# Mutating a minibinder against a DsrE family protein

The target is a bacterial DsrE family protein: MTNKVLIALSCGTNNTNRSTRGFHLATVAHKEGKEVTMFLLDEAVYLAKEGLIEHVRAATGDVADDLLTYLQAHEVPILVCTPCAKARRIAEEDLIEGAKMAPATELIRLSCESAVISL

The starting binder has 85 residues: SSSDNPVIDFDQLDDDELADFYERVAEKIEGLSEEIAEQMREGMEENKDDEDDMFDGFLDVLFDYFDRENNFDEMIEIFSEVMSS

Predicted structure:
């Protein structure tokens, strides 16, 4: 099995359990020495928008905030689907620290190199 | 070394299928640790009135088990086996 792990997350505030699980799995994999990348698609792109997680903390916010903080502190890449973000009027300037836009070709490349967990 | 890359796709599961998946994971864990498997089921039962809380209870025990045992690869094997069965 490769040492690379890709967490492809497509749920955001529409399924806070799955979105939290995606972040949680990323932290577990990283703690065990895996090369982890998160790729946010569809509704999950909102989780990378500056200021939005603060407004959702009532649902799963406390746990999700801690997990996100861990990923940021350890510089785990958080990639945001460019067309998904554009469709939701999220510009690169709106993204949280450590997140950046990425195209579908990057998702495909990572999927070919990684163990993939899609939520 | 392995060139196979597992794919664990939760996106195709609804909440009932996801609950079934987690229960089947607990069955696999029972072969490794009956105590942990029972704690996972207790976490789900204690939170059965709210599906979100039920899954959170299960996840807390599950991730504590794998985190404590340093067994991410084993977790992925179990998830893949249950998902494909």
């Amino acid at each position: 099995m490769t040492n690379k792990v890709l967490i492809a997350l497509s749920c955001g505030t529409n399924n806070t359990n799955r979105s939290t699980r995606g972040f949680h799995l990323a932290t577990v994999a990283h703690k065990e020495g895996k090369e982890v990348t998160m790729f946010l698609l569809d509704e999950a792109v909102y989780l990378a928008k500056e200021g939005l997680i603060e407004h959702v903390r009532a649902a799963t916010g406390d746990v999700a905030d801690d997990l996100l903080t861990y990923l940021q502190a350890h510089e785990v890449p958080i990639l945001v689907c460019t067309p998904c973000a554009k469709a939701r009027r999220i510009a690169e300037e709106d993204l949280i620290e450590g997140a950046k836009m990425a195209p579908a070709t990057e998702l495909i490349r990572l999927s070919c190199e990684s163990a993939v967990i899609s939520l | 070394s392995s060139s196979d890359n597992p794919v664990i796709d939760f996106d195709q599961l609804d909440d009932d299928e996801l609950a079934d998946f987690y229960e089947r994971v607990a069955e696999k864990i029972e072969g490794l640790s009956e105590e942990i498997a029972e704690q996972m089921r207790e976490g789900m039962e204690e939170n059965k009135d709210d599906e979100d809380d039920m899954f959170d209870g299960f996840l807390d025990v599950l991730f504590d088990y794998f985190d404590r045992e340093n067994n991410f690869d084993e977790m992925i094997e179990i998830f893949s086996e249950v998902m494909s069965s």

The site has two parts. At the target's C-terminal strand, V116 and S118 form backbone hydrogen bonds with the binder's strand 1 and its flanking loops. Nearby, a helical surface that includes target N17, R21, H24, L25 and E32 meets the binder's helices 3 and 4.

All structures and binding effects here come from computation rather than measurement, and they may be mistaken. Each design is compared with the template, the best design so far, which is initially the starting binder.

## 1. P6K/L59M

Binder P6, just before strand 1, rests against target M1 and A115 and shares a backbone hydrogen bond with V116. Binder L59, in helix 3, touches target R21.

The design is predicted to bind more weakly, and the template stays. The new complex cannot be modelled with confidence. Losing proline's rigidity may loosen the entry to the strand, although L59M could also be responsible.

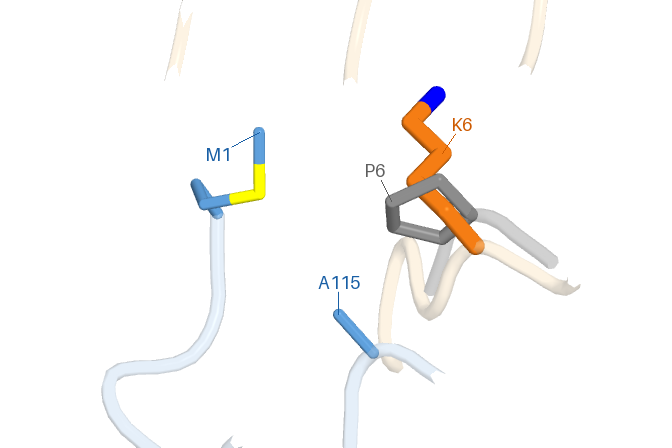
P6K beside target M1 and A115, with the old side chain in gray, the new one in orange and target residues in blue. Throughout, dashed lines are the polar contacts of just the one model drawn; some don't hold up in repeat predictions, and the text doesn't count them.

## 2. D73E/I76F

Both positions lie in binder helix 4 and touch target M1. D73 also forms a salt bridge with target K34, while I76 meets target I117.

Weaker binding is predicted, so neither mutation is kept. No reliable arrangement emerges for the complex. Both replacements are larger, which may disturb the seating of helix 4.

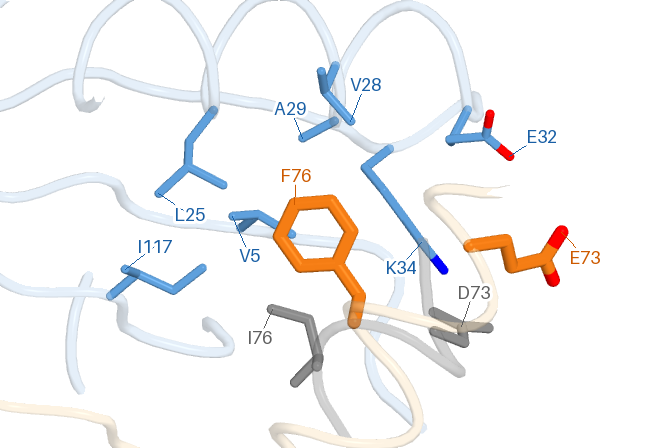
I76F and D73E near target V5, L25, V28, A29, E32, K34 and I117.

## 3. F10L/D67N

Binder F10, just after strand 1, lies against target I117 and L119, and its backbone hydrogen-bonds to R18 and S118. Binder D67, in helix 3, only grazes target K31.

Predicted binding is about the same, and the template stands. Leucine may preserve enough of phenylalanine's hydrophobic character, but the binder's placement is too uncertain to confirm this.

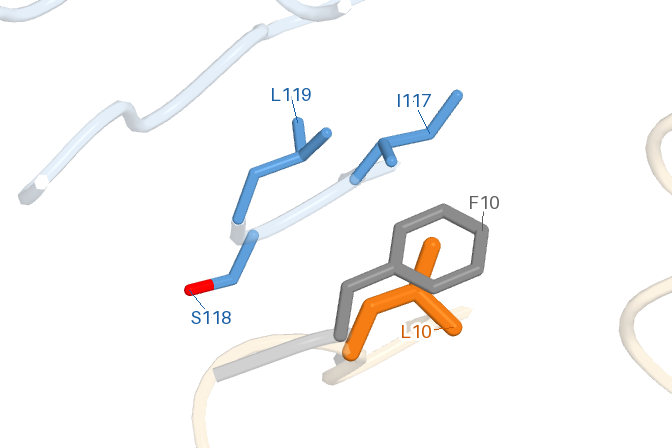
F10L beside target I117, S118 and L119.

## 4. D52N/F63I

In binder helix 3, D52 touches and hydrogen-bonds to target N17, while F63 leans on target H24 and L25.

This design is predicted to bind far more tightly and becomes the template. N52 stays against target N17, with a hydrogen bond from its backbone, and I63 reaches target R21 as well as H24 and L25. Binder F55 gains contact with target R18, and binder D67 with target V28. A smaller hydrophobic side chain may let the helix settle closer, and removing a charge may also help. The two effects cannot be separated.

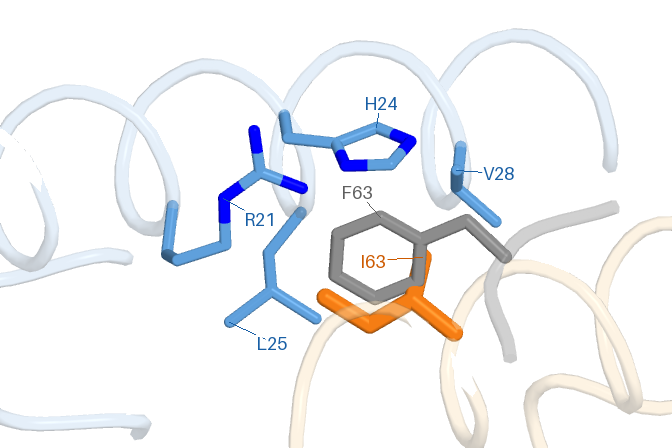
F63I among target R21, H24, L25 and V28.

## 5. N5H/D67A

N5, in the binder's N-terminal loop, touches target T2 and S114 and hydrogen-bonds to the backbone of C112. Binder D67 now meets target V28 and forms a salt bridge with K31.

The prediction is essentially unchanged, and the mutations are set aside. H5 touches target T2, C112, E113 and S114, and binder D4 gains a backbone hydrogen bond with target T2. A67 keeps the V28 contact without the salt bridge, while binder N52 and F55 lose packing against target N17 and R21, respectively. Gains and losses may cancel.

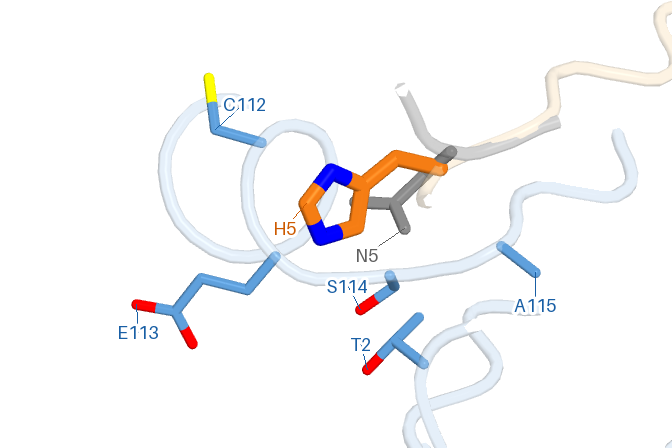
N5H beside target T2 and C112 through A115.

## 6. D11N/D60S

Binder D11, in the loop after strand 1, hydrogen-bonds to target S10 and S118, touches L119 and forms a salt bridge with R18. Binder D60, in helix 3, touches target T60 and pairs with R21, but also lies near the negatively charged target D62.

Tighter binding is predicted, and both mutations enter the template. N11 hydrogen-bonds to target S10, R18, S118 and the backbone of L119, while S60 makes only glancing contacts. New hydrogen bonds link binder D9 to target S118 and binder D56 to the backbone of target A59. Relief of repulsion plausibly outweighs the lost salt bridges, since one aspartate is removed from beside target D62 and the other from beside the target's C-terminus.

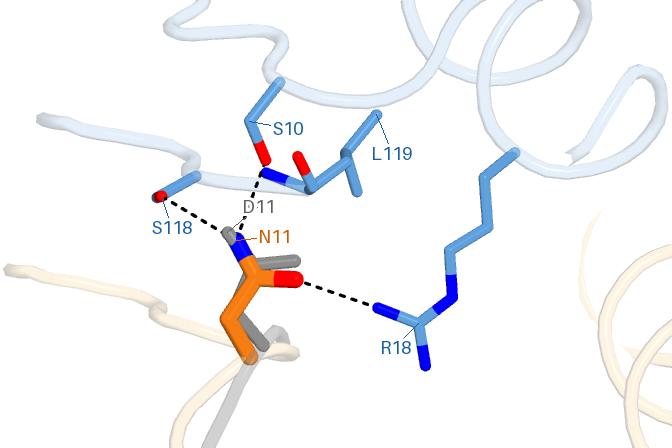
D11N among target S10, R18, S118 and L119.

## 7. N5F/F10W/D56P/N70L

Binder N5 touches target T2 and S114, and binder F10 lies along target I117 to L119. In helix 3, D56 forms a salt bridge with target R21 and hydrogen bonds with A59 and T60. Binder loop residue N70 brushes target E32.

The design is predicted to bind far more weakly and is discarded. Its contacts cannot be assigned reliably. Proline is a reasonable suspect, as it removes D56's carboxylate and can distort a helix, but any of the four mutations may contribute.

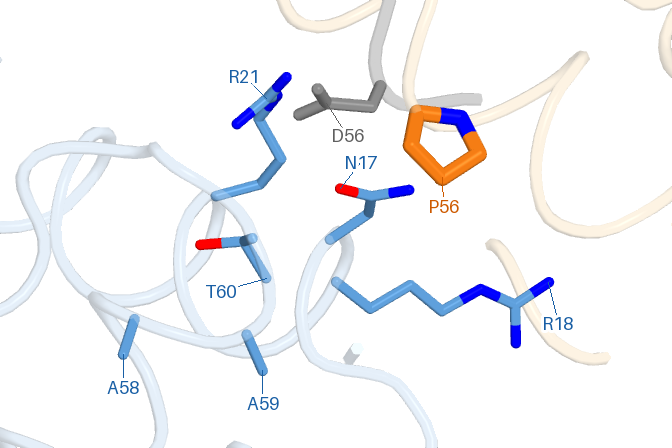
D56P near target N17, R18, R21, A58, A59 and T60.

## 8. I8E/D73E

Binder I8, in strand 1, pairs through its backbone with target V116 and S118 and rests against I117. Binder D73 contacts target M1 and K34.

Predicted binding weakens sharply, leaving the template in place. No dependable structure results. A charge beside hydrophobic target I117 is probably costly, although D73E, also present in design 2, may share the blame.

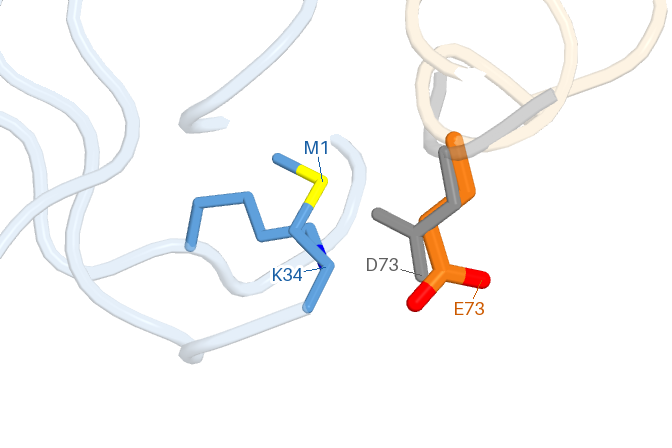
D73E near target M1 and K34, with the variant superimposed on the template's pose.

## 9. D53N

Binder D53, in helix 3, hydrogen-bonds to target N17 and touches A59.

This single mutation is predicted to tighten binding and is carried forward. N53 keeps the hydrogen bond and adds no contact, so the contacts do not explain the gain. A neutral amide may be cheaper than a carboxylate to withdraw partly from water.

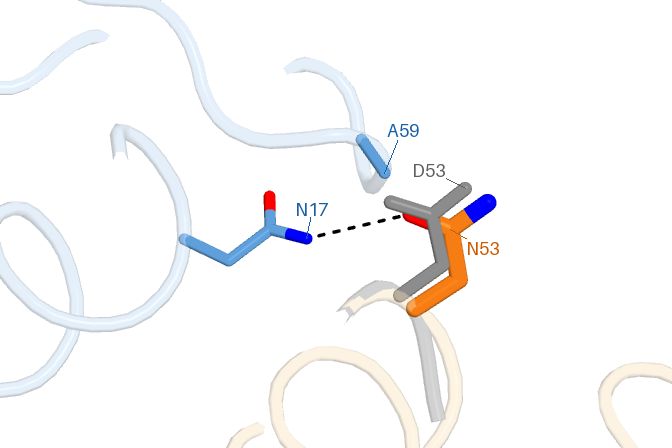
D53N beside target N17 and A59.

## 10. D9E/F10R/D73Q/I76L

Binder D9, in strand 1, hydrogen-bonds to target S118, and its neighbor F10 covers target I117 and L119. In helix 4, D73 pairs with target K34, and I76 touches target M1 and I117.

Much weaker binding is predicted, and nothing is kept. The binder cannot be placed with confidence. Arginine at position 10 may suit its hydrophobic surroundings poorly, and D73Q removes the charge needed for a salt bridge, but neither effect is isolated.

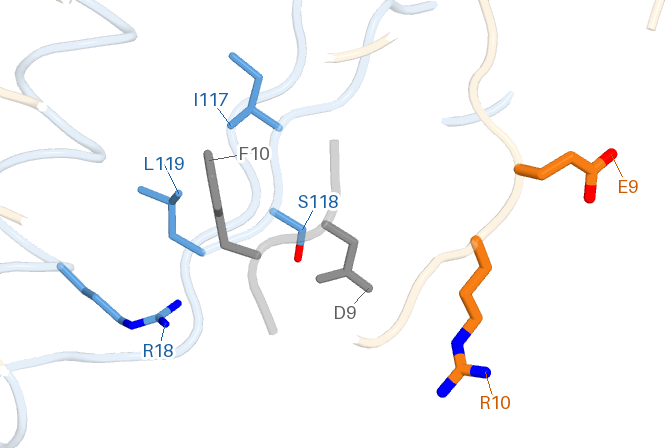
F10R and D9E near target R18, I117, S118 and L119, with the variant overlaid on the template's pose.

## 11. N52Q/I76F

The backbone of binder N52 hydrogen-bonds to target N17, while binder I76 sits against target M1 and I117.

The pair is predicted to bind far more weakly and is dropped. Q52 only skims target N15 and N17. F76 adds contacts with target A115 and V116, and binder F72 with target M1 and I117, but binder N5, F55 and D56 lose interactions with target T2, R21 and A59, respectively. The larger ring may shift the binder, an inference consistent with design 2, though N52Q could matter too. More contact at one spot need not improve the whole interface.

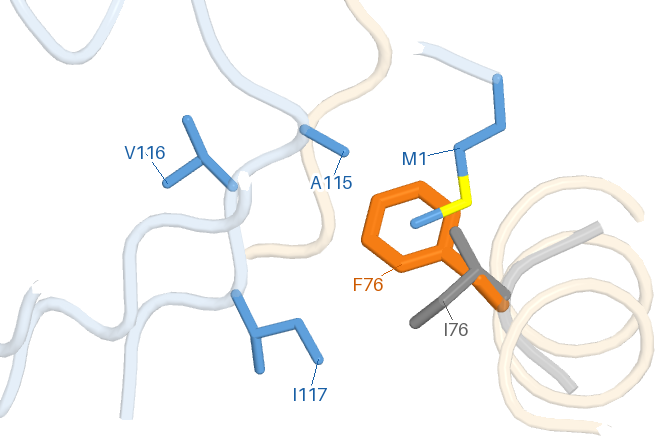
I76F beside target M1, A115, V116 and I117.

## 12. S3P/N5M

In the binder's N-terminal loop, S3 has no lasting contact with the target. N5 touches target T2 and S114 and hydrogen-bonds to the backbone of C112.

Predicted to bind more tightly, this design becomes the template. P3 remains unengaged, M5 lies across target T2, C112, E113 and S114, and binder D4 gains contact with target M1 and hydrogen bonds with T2. Histidine reaches the same residues in design 5 without a net gain, so the benefit may come from methionine's flexible fit, from proline stiffening the loop, or from both.

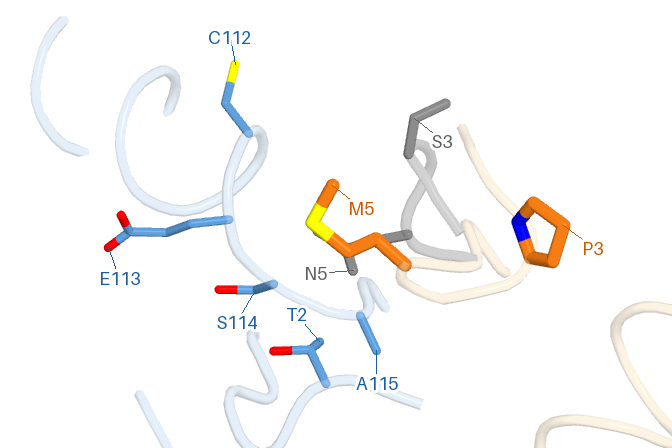
N5M and S3P with target T2 and C112 through A115.

## 13. I8F/F10W/D64M/F72I

Binder I8 and F10 both touch target I117, and D64 in helix 3 hydrogen-bonds to target H24. In helix 4, F72 nestles among target M1, V5, A29 and E32.

The prediction is for far weaker binding, so the template is retained. The modelled complex is too uncertain to read. Enlarging two side chains along the strand may crowd it, while shrinking F72 may leave a gap.

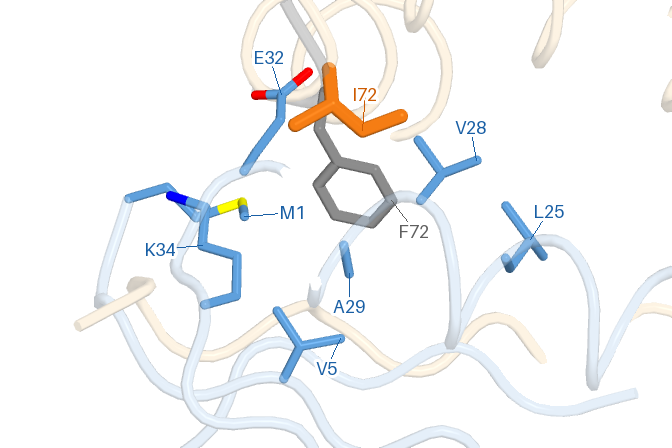
F72I near target M1, V5, L25, V28, A29, E32 and K34, with the variant placed in the template's pose.

## 14. N70G

Binder N70, in the loop between helices 3 and 4, has only marginal contact with target E32.

Predicted binding hardly changes, and the template keeps asparagine. G70 is just as peripheral, suggesting that this side chain contributes little.

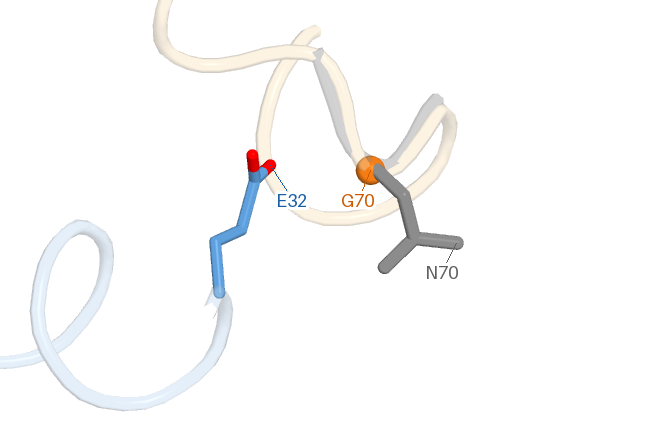
N70G near target E32.

## 15. I76L

Binder I76, in helix 4, makes hydrophobic contact with target M1 and I117.

The design is predicted to bind about as tightly as the template and is not adopted. L76 keeps both partners, although binder F72 loses touch with target M1. The position appears to tolerate a differently branched side chain of the same size.

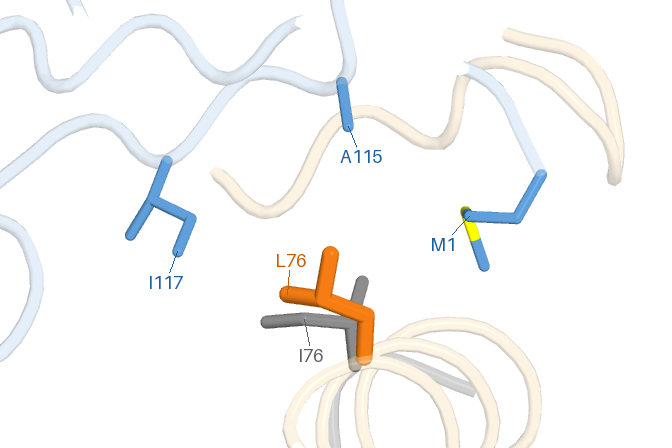
I76L beside target M1, A115 and I117.

## 16. A19V/L62V/D67A/N71D

Binder A19 in helix 1 and L62 in helix 3 make no persistent target contact. Binder D67 touches target V28 and pairs with K31, and the backbone of binder loop residue N71 hydrogen-bonds to target E32.

Binding is predicted to tighten, and all four mutations are kept. V19 and V62 remain off the interface, A67 retains target V28 but gives up the salt bridge, and D71 preserves the backbone bond. Binder D4 and N11 lose some interactions, so the contacts do not account for the improvement. Since D67A brings no net gain alongside N5H in design 5, subtle changes in the binder's own fold may be involved.

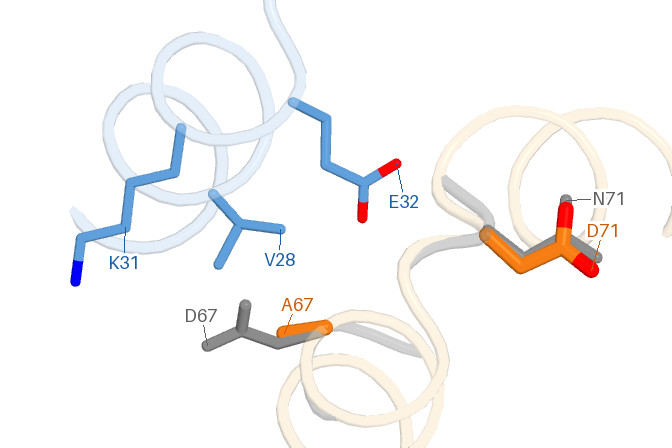
D67A and N71D near target V28, K31 and E32.

## What the target wants from a binder

Design 16 is the best overall and is predicted to bind far more tightly than the starting binder, with a confidently modelled interface. It carries S3P/N5M/D11N/A19V/D52N/D53N/D60S/L62V/F63I/D67A/N71D.

Its sequence is: SSPDMPVIDFNQLDDDELVDFYERVAEKIEGLSEEIAEQMREGMEENKDDENNMFDGFLSVVIDYFARENDFDEMIEIFSEVMSS

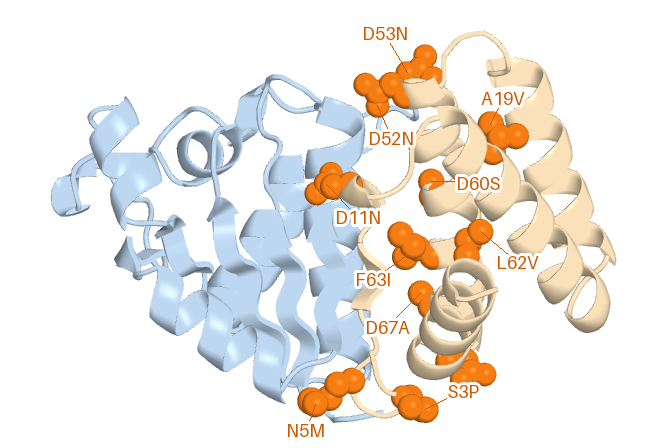
The final complex, with the target in pale blue, the binder in pale orange and side chains that differ from the start as orange spheres.

Along the target's C-terminal strand, the predictions favor backbone pairing through binder P6, I8 and F10, with hydrophobic side chains over target I117 and L119. Binder M5 and the neutral, hydrogen-bonding N11 flank this segment.

In binder helix 3, they favor neutral polar residues at 52, 53 and 60 and a compact hydrophobic residue at 63, against target H24, L25 and V28. Of these changes, only D53N is tested alone. Charge remains where it has a partner: binder D56 with target R21, and binder D73 with target K34. In helix 4, the favored designs keep F72 against target V5 and A29, and either isoleucine or leucine serves at binder position 76.

The predictions disfavor designs with a charge or a larger aromatic residue at binder positions 8 and 10, lysine at 6, proline at 56, phenylalanine at 76, or replacements for F72 and D73. Each of these warnings comes from mutations made in combination, so it marks a risk rather than an established cause.